Substitutions in a nanobody directed at a Quadrisphaera DUF4276 family protein

Target sequence: MPDPQDLVGVLVEGETDLPAVDSLLASCGLARDAARTIVALGKGQLDSRIASVNRNARRQRWFVLRDLDRDGGRCALVLRRSLLAPERQEPDLVLRIAVTSLESWLLADSEAFAEHFKVPLSKVPGRPDDLDDAKVALVNACRSSQSRAVRAGMVPPAQTRRRVGPEYVALIGDYCREAWRPTVAATGSPSLERALRDIRRRFGGDS

Starting nanobody (VHH), 113 residues: QVQLQESGGGLVQPGGSLRLSCAASGTPIGLYQMGWYRQAPGKERELVASILPDGDAMYAESVEGRFTISRDNVKNTLYLQMNSLKPEDTAMYYCRDVLGDSWGQGTQVTVSS

The predicted pose of the binder on its target:
Amino acid sequence: MPDPQDLVGVLVEGETDLPAVDSLLASCGLARDAARTIVALGKGQLDSRIASVNRNARRQRWFVLRDLDRDGGRCALVLRRSLLAPERQEPDLVLRIAVTSLESWLLADSEAFAEHFKVPLSKVPGRPDDLDDAKVALVNACRSSQSRAVRAGMVPPAQTRRRVGPEYVALIGDYCREAWRPTVAATGSPSLERALRDIRRRFGGDS
Amino acid sequence: QVQLQESGGGLVQPGGSLRLSCAASGTPIGLYQMGWYRQAPGKERELVASILPDGDAMYAESVEGRFTISRDNVKNTLYLQMNSLKPEDTAMYYCRDVLGDSWGQGTQVTVSS
């Protein structure tokens, strides 16, 4: 059982974000509090809960992960401020914006991504925070995989409306648990570097 | 170990209604974020409705206004009231602790004219 001092409440847009959040918190010596994990059904439901989570942060630590996407005029600072207004942010709330989405953070460890998914390193985008649609870019990189299982699992079937393959959630989860290194990815993602810094500053007493 | 048993599915015409039930044993469902998922053939499972321990509910856009999640903590049973059903609601429906590890057998809902 994790030490209660190391537990962090979590609010995310969907359950597919949780493996990445678990890896991120673990890299800071922290663990997600299963009893205080809220999986929203998309960004609208997440946004509407930020005020109540902020108020709870008077008593308990909370981490909120929200994708930038095309919101806030594509400016993470603008979006973050609008999500908190008019509330004053409590010290034990960490609210961070993934630029341009969580998939950008996952791509930012390009060597781990290439090795895990059997994709040529040259096909992994070099500036993931500049991607217009990081999920599309991630799936497109997987089209180049030498693994048939990766292509079949990650890439949507032709002639469908789907954006991702049928095994996307499971395979991304495996990547997050087995290979993705948040501290390495942070060197290639300013928004991830800021998220790690904020977690350490607000939740880490010793670093 | 929690056991969850879904029931109440069936064949219904477009515009019709069904009420799904999920009987739980082994732990009080009121302590967890519980949800209803659905899976159409060849597609991924998706969370369509959930209810937090405090009773607050969330819905996917595709079902908002038509589906209502609820629970009875005395009977330890989760419900999904589905109204104004459409052919695209056809799927196997599952109840689940959103953070849980396993899936039950589900209950089939088929909306066909």

The site spans target strand residues T37 to V39 and W62, the neighboring loops (R32, A34 to R36, A40, L41), helix residues E15, L18, D22, Q45 and R49, and a loop around R162. Each chain is numbered sequentially, without an antibody numbering scheme. All structures and binding changes here are model predictions, not observations.

At the start, binder Q33 in CDR1 hydrogen bonds to the backbone of target V39. In CDR2, L52 rests on target I38, D56 forms a salt bridge with target R49, and M58 lies against target A40, L41, Q45 and R49. In CDR3, R96 pairs with target E15, V98 covers target V39, and L99 meets target A34 and T37. Framework Y37 hydrogen bonds to target E15, while L47 and K43 contact target L41 and R162, respectively. Each candidate is built on the parent sequence, the best design so far, and compared with it. All substitutions are in the binder.

The first candidate, S50D in CDR2, is computed to be strongly unfavorable. The serine only grazes target L41, and with aspartate the model cannot place the nanobody reliably. A charge beside a hydrophobic patch may cost too much to strip of water.

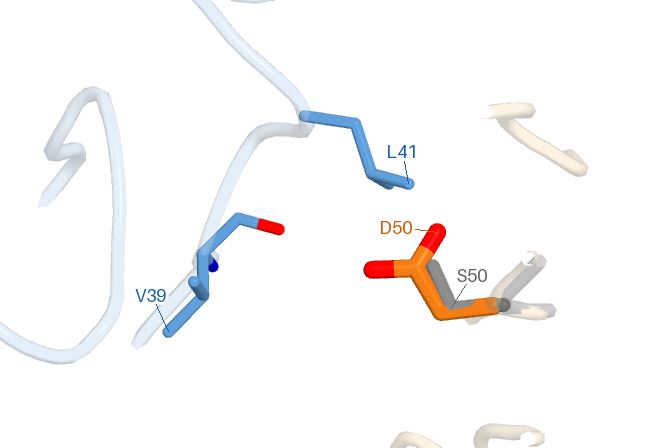
S50D overlaid on the parent pose near target V39 and L41, with the old side chain gray, the new one orange and target residues blue. In every panel, a dashed line is a polar contact in that particular model; the discussion ignores those that don't recur across predictions.

I29V in CDR1 is computed to be neutral. Neither side chain makes lasting contact with the target. Binder Q33 gains some packing against target V39, without apparent benefit, and the parent sequence stands.

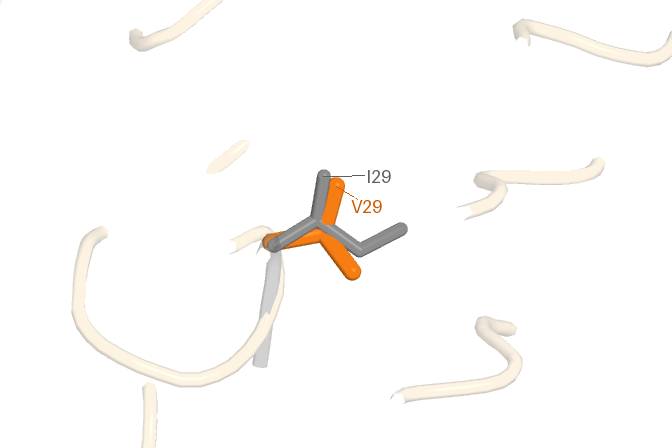
I29V, with no target residue near enough to draw.

Y59R, R96T and L99F together are heavily disfavored by the calculation. Threonine cannot reproduce the salt bridge to target E15, phenylalanine adds bulk by target A34 and T37, and arginine puts a charge where Y59 brushed target L41 and Q45. No dependable complex emerges, and the three effects cannot be separated.

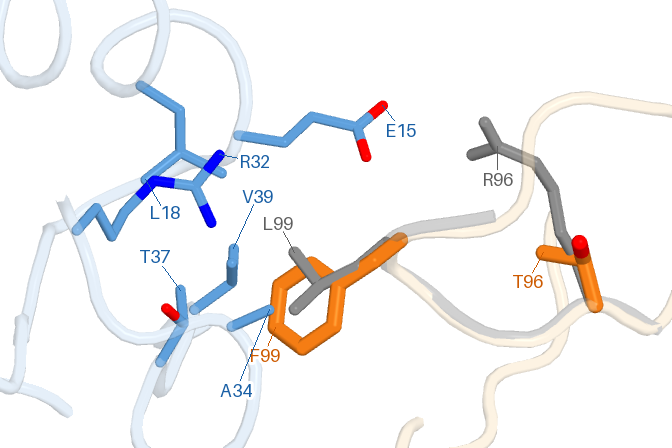
L99F and R96T overlaid on the parent pose near target E15, A34 and T37.

The combination L52E, M58W and L99H is predicted to diminish binding sharply. All three original side chains supply hydrophobic packing, and the placement becomes uncertain without them. Glutamate is a poor chemical match for target I38, and tryptophan may crowd target A40 and L41, though neither is tested alone.

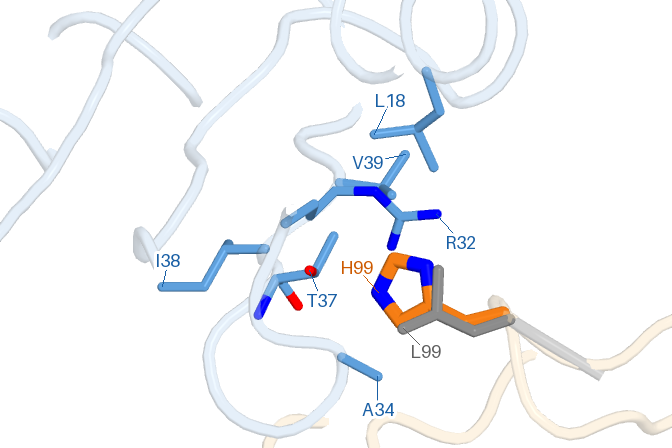
L99H overlaid on the parent pose near target A34 and T37.

S50R with Y59Q and L99F is computed to be very unfavorable, and the model settles on no binding arrangement. Arginine may be too large for the serine's place beside target L41. L99F has now appeared in two disfavored candidates, but always in company, so its share is unknown.

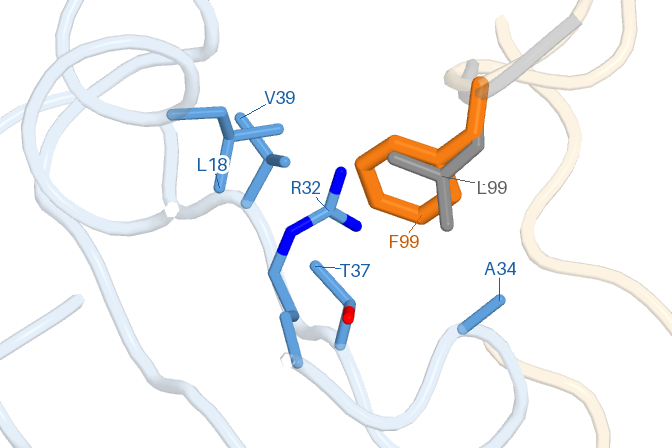
L99F overlaid on the parent pose near target L18, A34 and T37.

S50N, D56S and R96N are strongly disfavored by the calculation. Neutral side chains replace the partners of both target R49 and target E15. Losing these salt bridges together could explain why the nanobody no longer docks convincingly, although S50N may contribute.

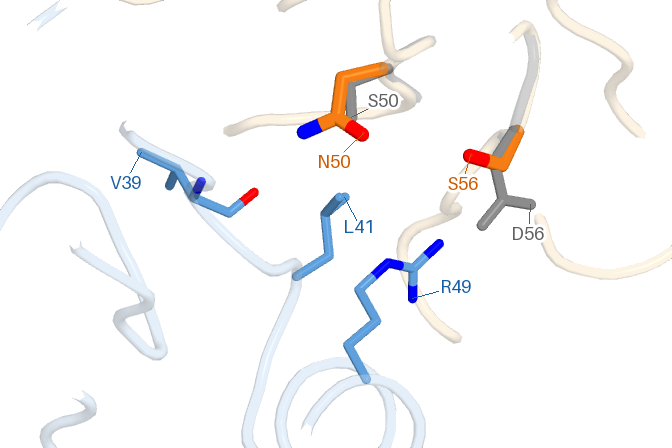
S50N and D56S overlaid on the parent pose near target L41 and R49.

The set S50A, D56F, R96Q and L99M is predicted to diminish binding greatly. Alanine and methionine are mild changes, but the same charged partners of target R49 and E15 are gone, and there is no trustworthy structure to inspect. The parent sequence is still the starting design.

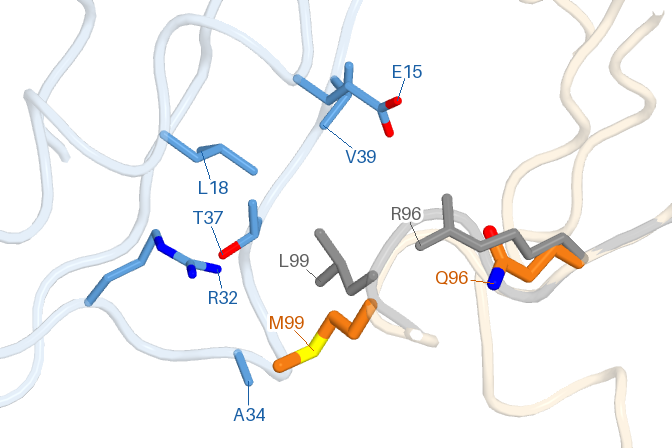
L99M and R96Q overlaid on the parent pose near target E15, A34 and T37.

A57D in CDR2 leaves predicted binding essentially unchanged. The alanine skims target R49, and the aspartate forms no steady contact. An acid close in sequence to the partner of an arginine does not necessarily reach it. A57 stays.

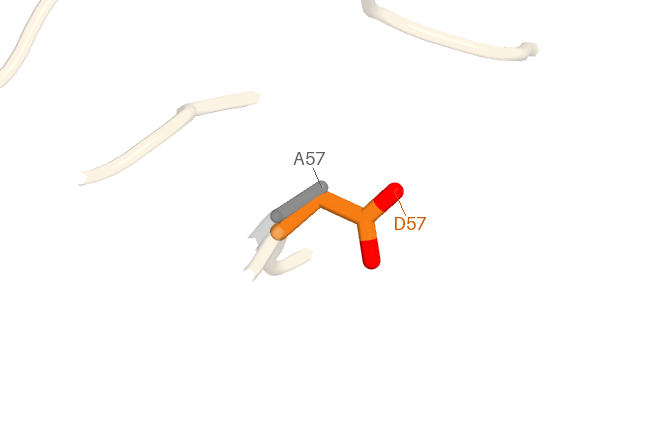
A57D, with no target residue near enough to draw.

Q33V with V98K is computed to be highly unfavorable, leaving the complex poorly defined. Both positions address target V39. Valine lacks the side-chain amide that bonds to its backbone, and lysine brings charge to a nonpolar contact, so either could be responsible.

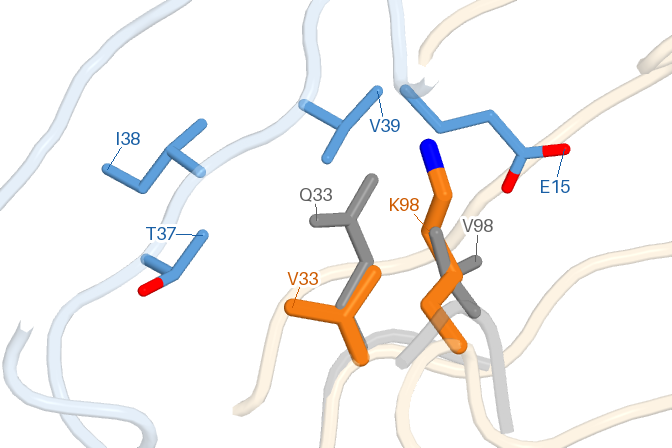
V98K and Q33V overlaid on the parent pose near target E15 and V39.

Y59E in CDR2 is favored by the calculation. Where tyrosine only brushed target L41 and Q45, position 59 now makes a backbone hydrogen bond to Q45, and binder A57 gains one to target R49. This suggests closer seating of CDR2 against the helix more than a specific role for the carboxylate. The candidate becomes the parent sequence.

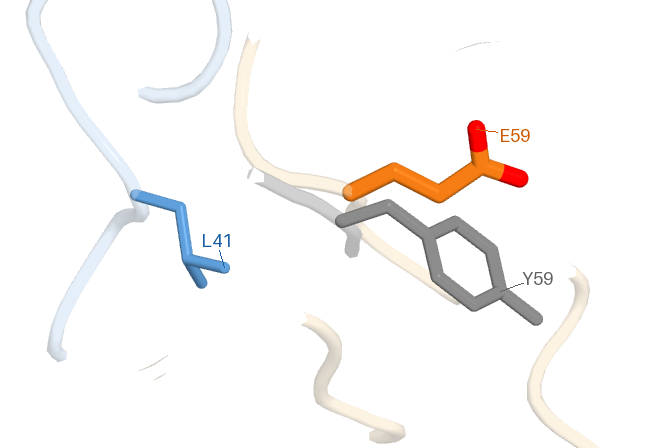
Y59E beside target L41.

P53W, E59Y, L99R and D101T together are predicted to boost binding. P53 made no lasting contact, whereas W53 spreads over target R36, T37, I38 and W62. Position 99 shifts from target T37 to A34, binder Y32 gains packing on target A34 and A35, and position 101 stays clear of the target. The restored Y59 keeps the bond to target Q45, so that bond does not require glutamate. The broad tryptophan surface is a plausible source of the gain, but is not isolated. All four are carried forward.

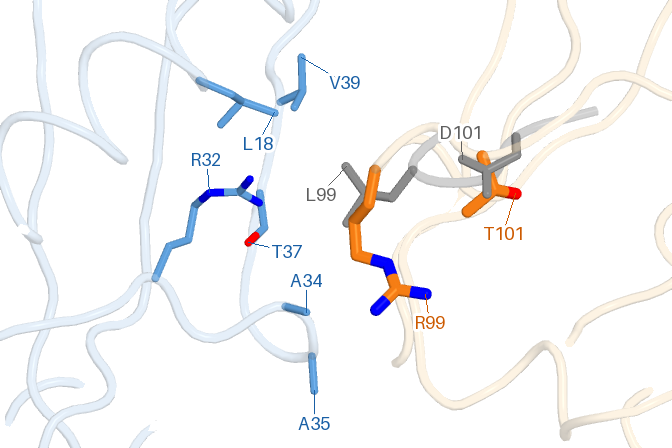
L99R and D101T, with target R32, A34 and T37 among the residues drawn.

D56H with Y59E is computed to be strongly unfavorable, and the docking becomes unreliable. Histidine removes the negative charge facing target R49. Since Y59E was favored earlier, D56H is the likelier cause, although the surrounding sequence has changed since then.

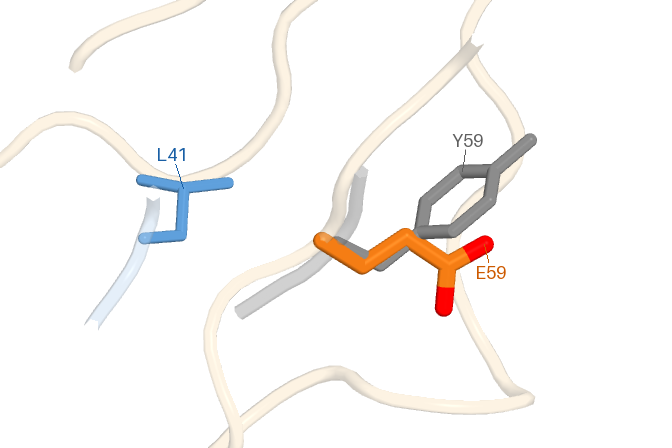
Y59E next to target L41.

M58F is disfavored by the calculation. Phenylalanine retains the methionine's contacts with target A40, L41, Q45 and R49 and also reaches target I38. Binder D54 gains a salt bridge to R49, while binder A57 loses its backbone bond to it. The rigid ring may fit less comfortably than flexible methionine, despite touching more of the target.

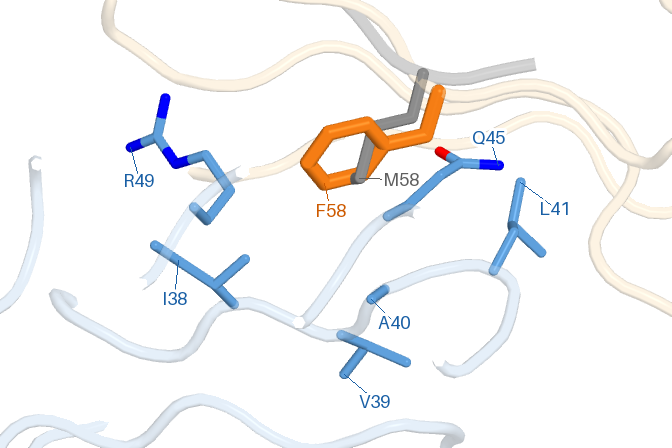
M58F among target I38, A40, L41, Q45 and R49.

D56W is computed to be roughly neutral. Tryptophan trades the salt bridge for packing on target Q45 and R49, and binder D54 takes over the pairing with R49. Binder Y32 loses contact with target A34, and binder A57 and M58 lose theirs with R49. The new interactions appear to offset the losses, so aspartate at 56 is not indispensable. The parent sequence keeps D56.

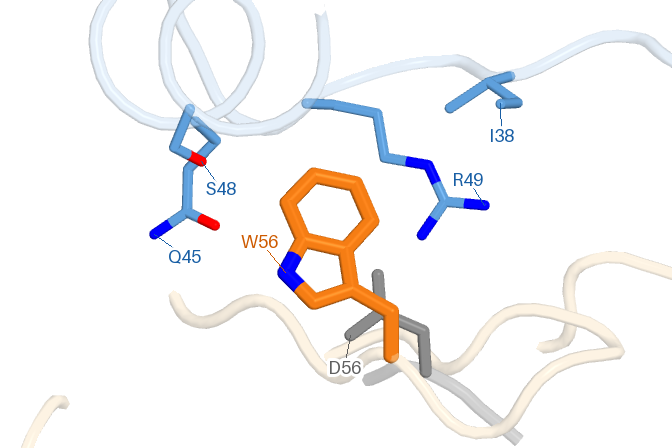
D56W with target I38, Q45, S48 and R49.

P28D and M34W in CDR1 are computed to be favorable. Neither position holds a contact with the target before or after, and the only gain is binder V98 packing on target T37. The contacts hardly explain the result, which may reflect a change in loop shape. Both substitutions enter the parent sequence.

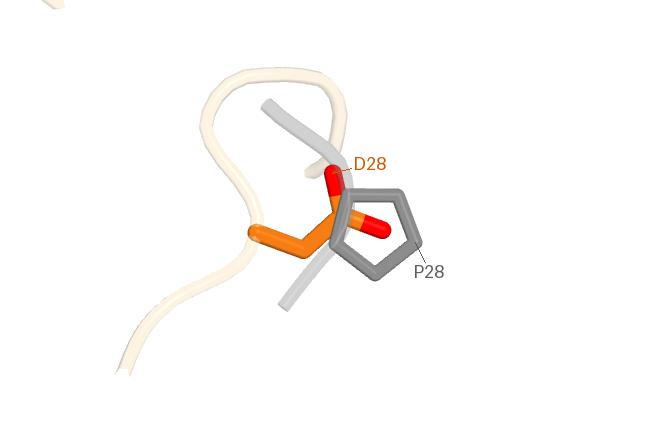
P28D, with no target residue near enough to draw.

L31H, Y32R and R96K are predicted to boost binding. H31 lightly touches target R36 as well as A35, and binder R32 keeps the tyrosine's packing on target A34 and A35. K96 only grazes target E15, giving up the salt bridge. Meanwhile binder V98 moves from target T37 to V39, and binder R99 gains packing on target L18 and a salt bridge with target D22. That repositioning may outweigh the loss at E15, though no single substitution can be credited. All three are kept.

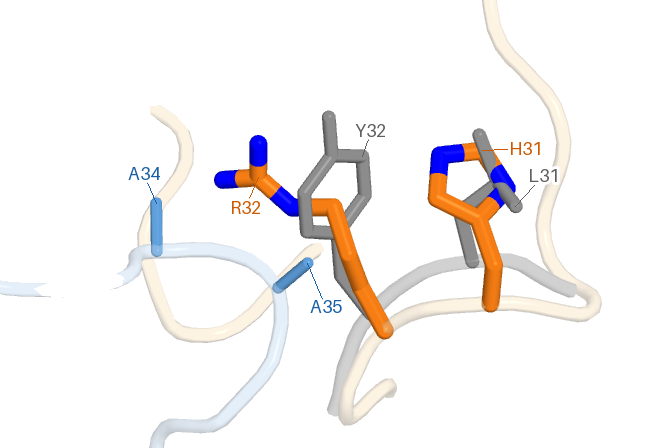
Y32R and L31H beside target A34 and A35.

H31P, Q33G, Y59F and R99Y are heavily disfavored by the calculation, with no credible placement of the nanobody. Glycine removes the side chain that lay on target I38 and V39 and bonded to the V39 backbone. Tyrosine cannot replace the salt bridge from R99 to target D22, and proline may distort CDR1. Any of these could contribute.

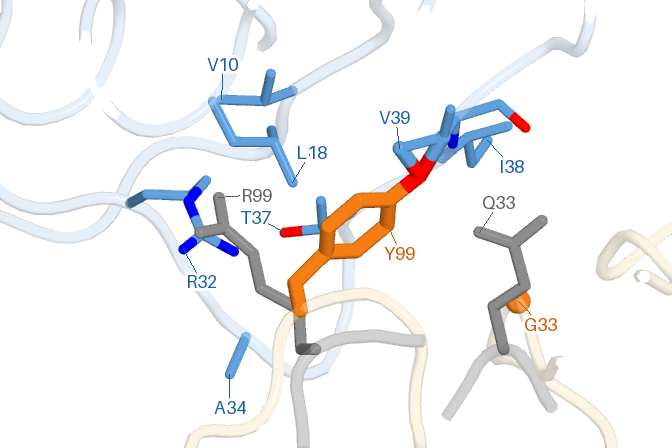
R99Y and Q33G overlaid on the parent pose near target L18, T37, I38 and V39.

W53P, D56G and R99L are predicted to diminish binding severely. Proline gives up all the tryptophan's packing, and glycine leaves only a slight touch on target R49. Leucine still meets target T37, but loses the hydrogen bond to it, the salt bridge with target D22 and the packing on target L18, R32 and A34. Binder R32 also leaves target A34 and A35. The result is consistent with positions 53 and 99 contributing to the earlier gains, although D56G confounds the comparison.

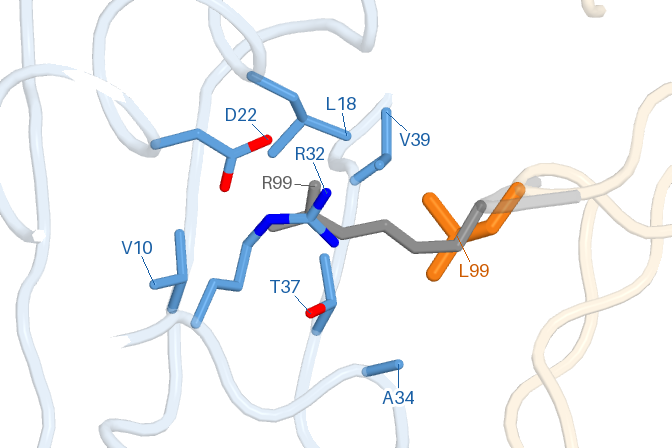
R99L near target L18, D22, R32, A34 and T37.

The best design overall carries P28D, L31H, Y32R, M34W, P53W, R96K, L99R and D101T. It is computed to be far more favorable than the starting design, and its interface is modelled with confidence.

Final sequence: QVQLQESGGGLVQPGGSLRLSCAASGTDIGHRQWGWYRQAPGKERELVASILWDGDAMYAESVEGRFTISRDNVKNTLYLQMNSLKPEDTAMYYCKDVRGTSWGQGTQVTVSS

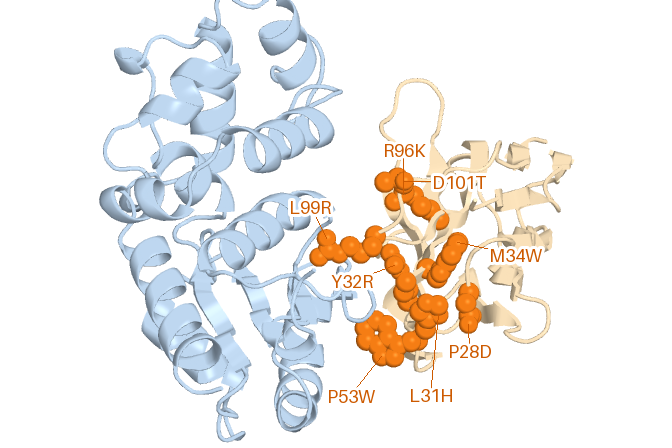
The final complex, with the target pale blue, the binder pale orange and side chains that differ from the start as orange spheres.

The predictions favor a binder that covers the target strand from T37 to V39 and holds polar partners on either side. At the center, binder Q33 offers an amide to the V39 backbone, while nonpolar L47, L52 and V98 cover target L41, I38 and V39. A large aromatic at 53 extends this surface to target R36 and W62, and flexible methionine is preferred to phenylalanine at 58.

On one flank, target R49 is paired with an acid, either binder D56 or, when tryptophan occupies 56, D54. The backbone at binder 57 and 59 bonds to target R49 and Q45. On the other flank, a long, basic side chain at 99 lies along target L18 and A34, hydrogen bonds to T37 and reaches D22, despite the like charge of nearby target R32. Binder R32 covers target A34 and A35, and framework Y37 and E44 engage target E15 and R162. Lysine is accommodated at 96 without a salt bridge, while every candidate with a neutral residue there is disfavored.

The calculations argue most directly against aspartate at 50 and phenylalanine at 58. From combined substitutions, and so less certainly, they also discourage removing the amide at 33, putting charge at 52 or 98, leaving target R49 without an acidic partner, and giving up tryptophan at 53 or arginine at 99.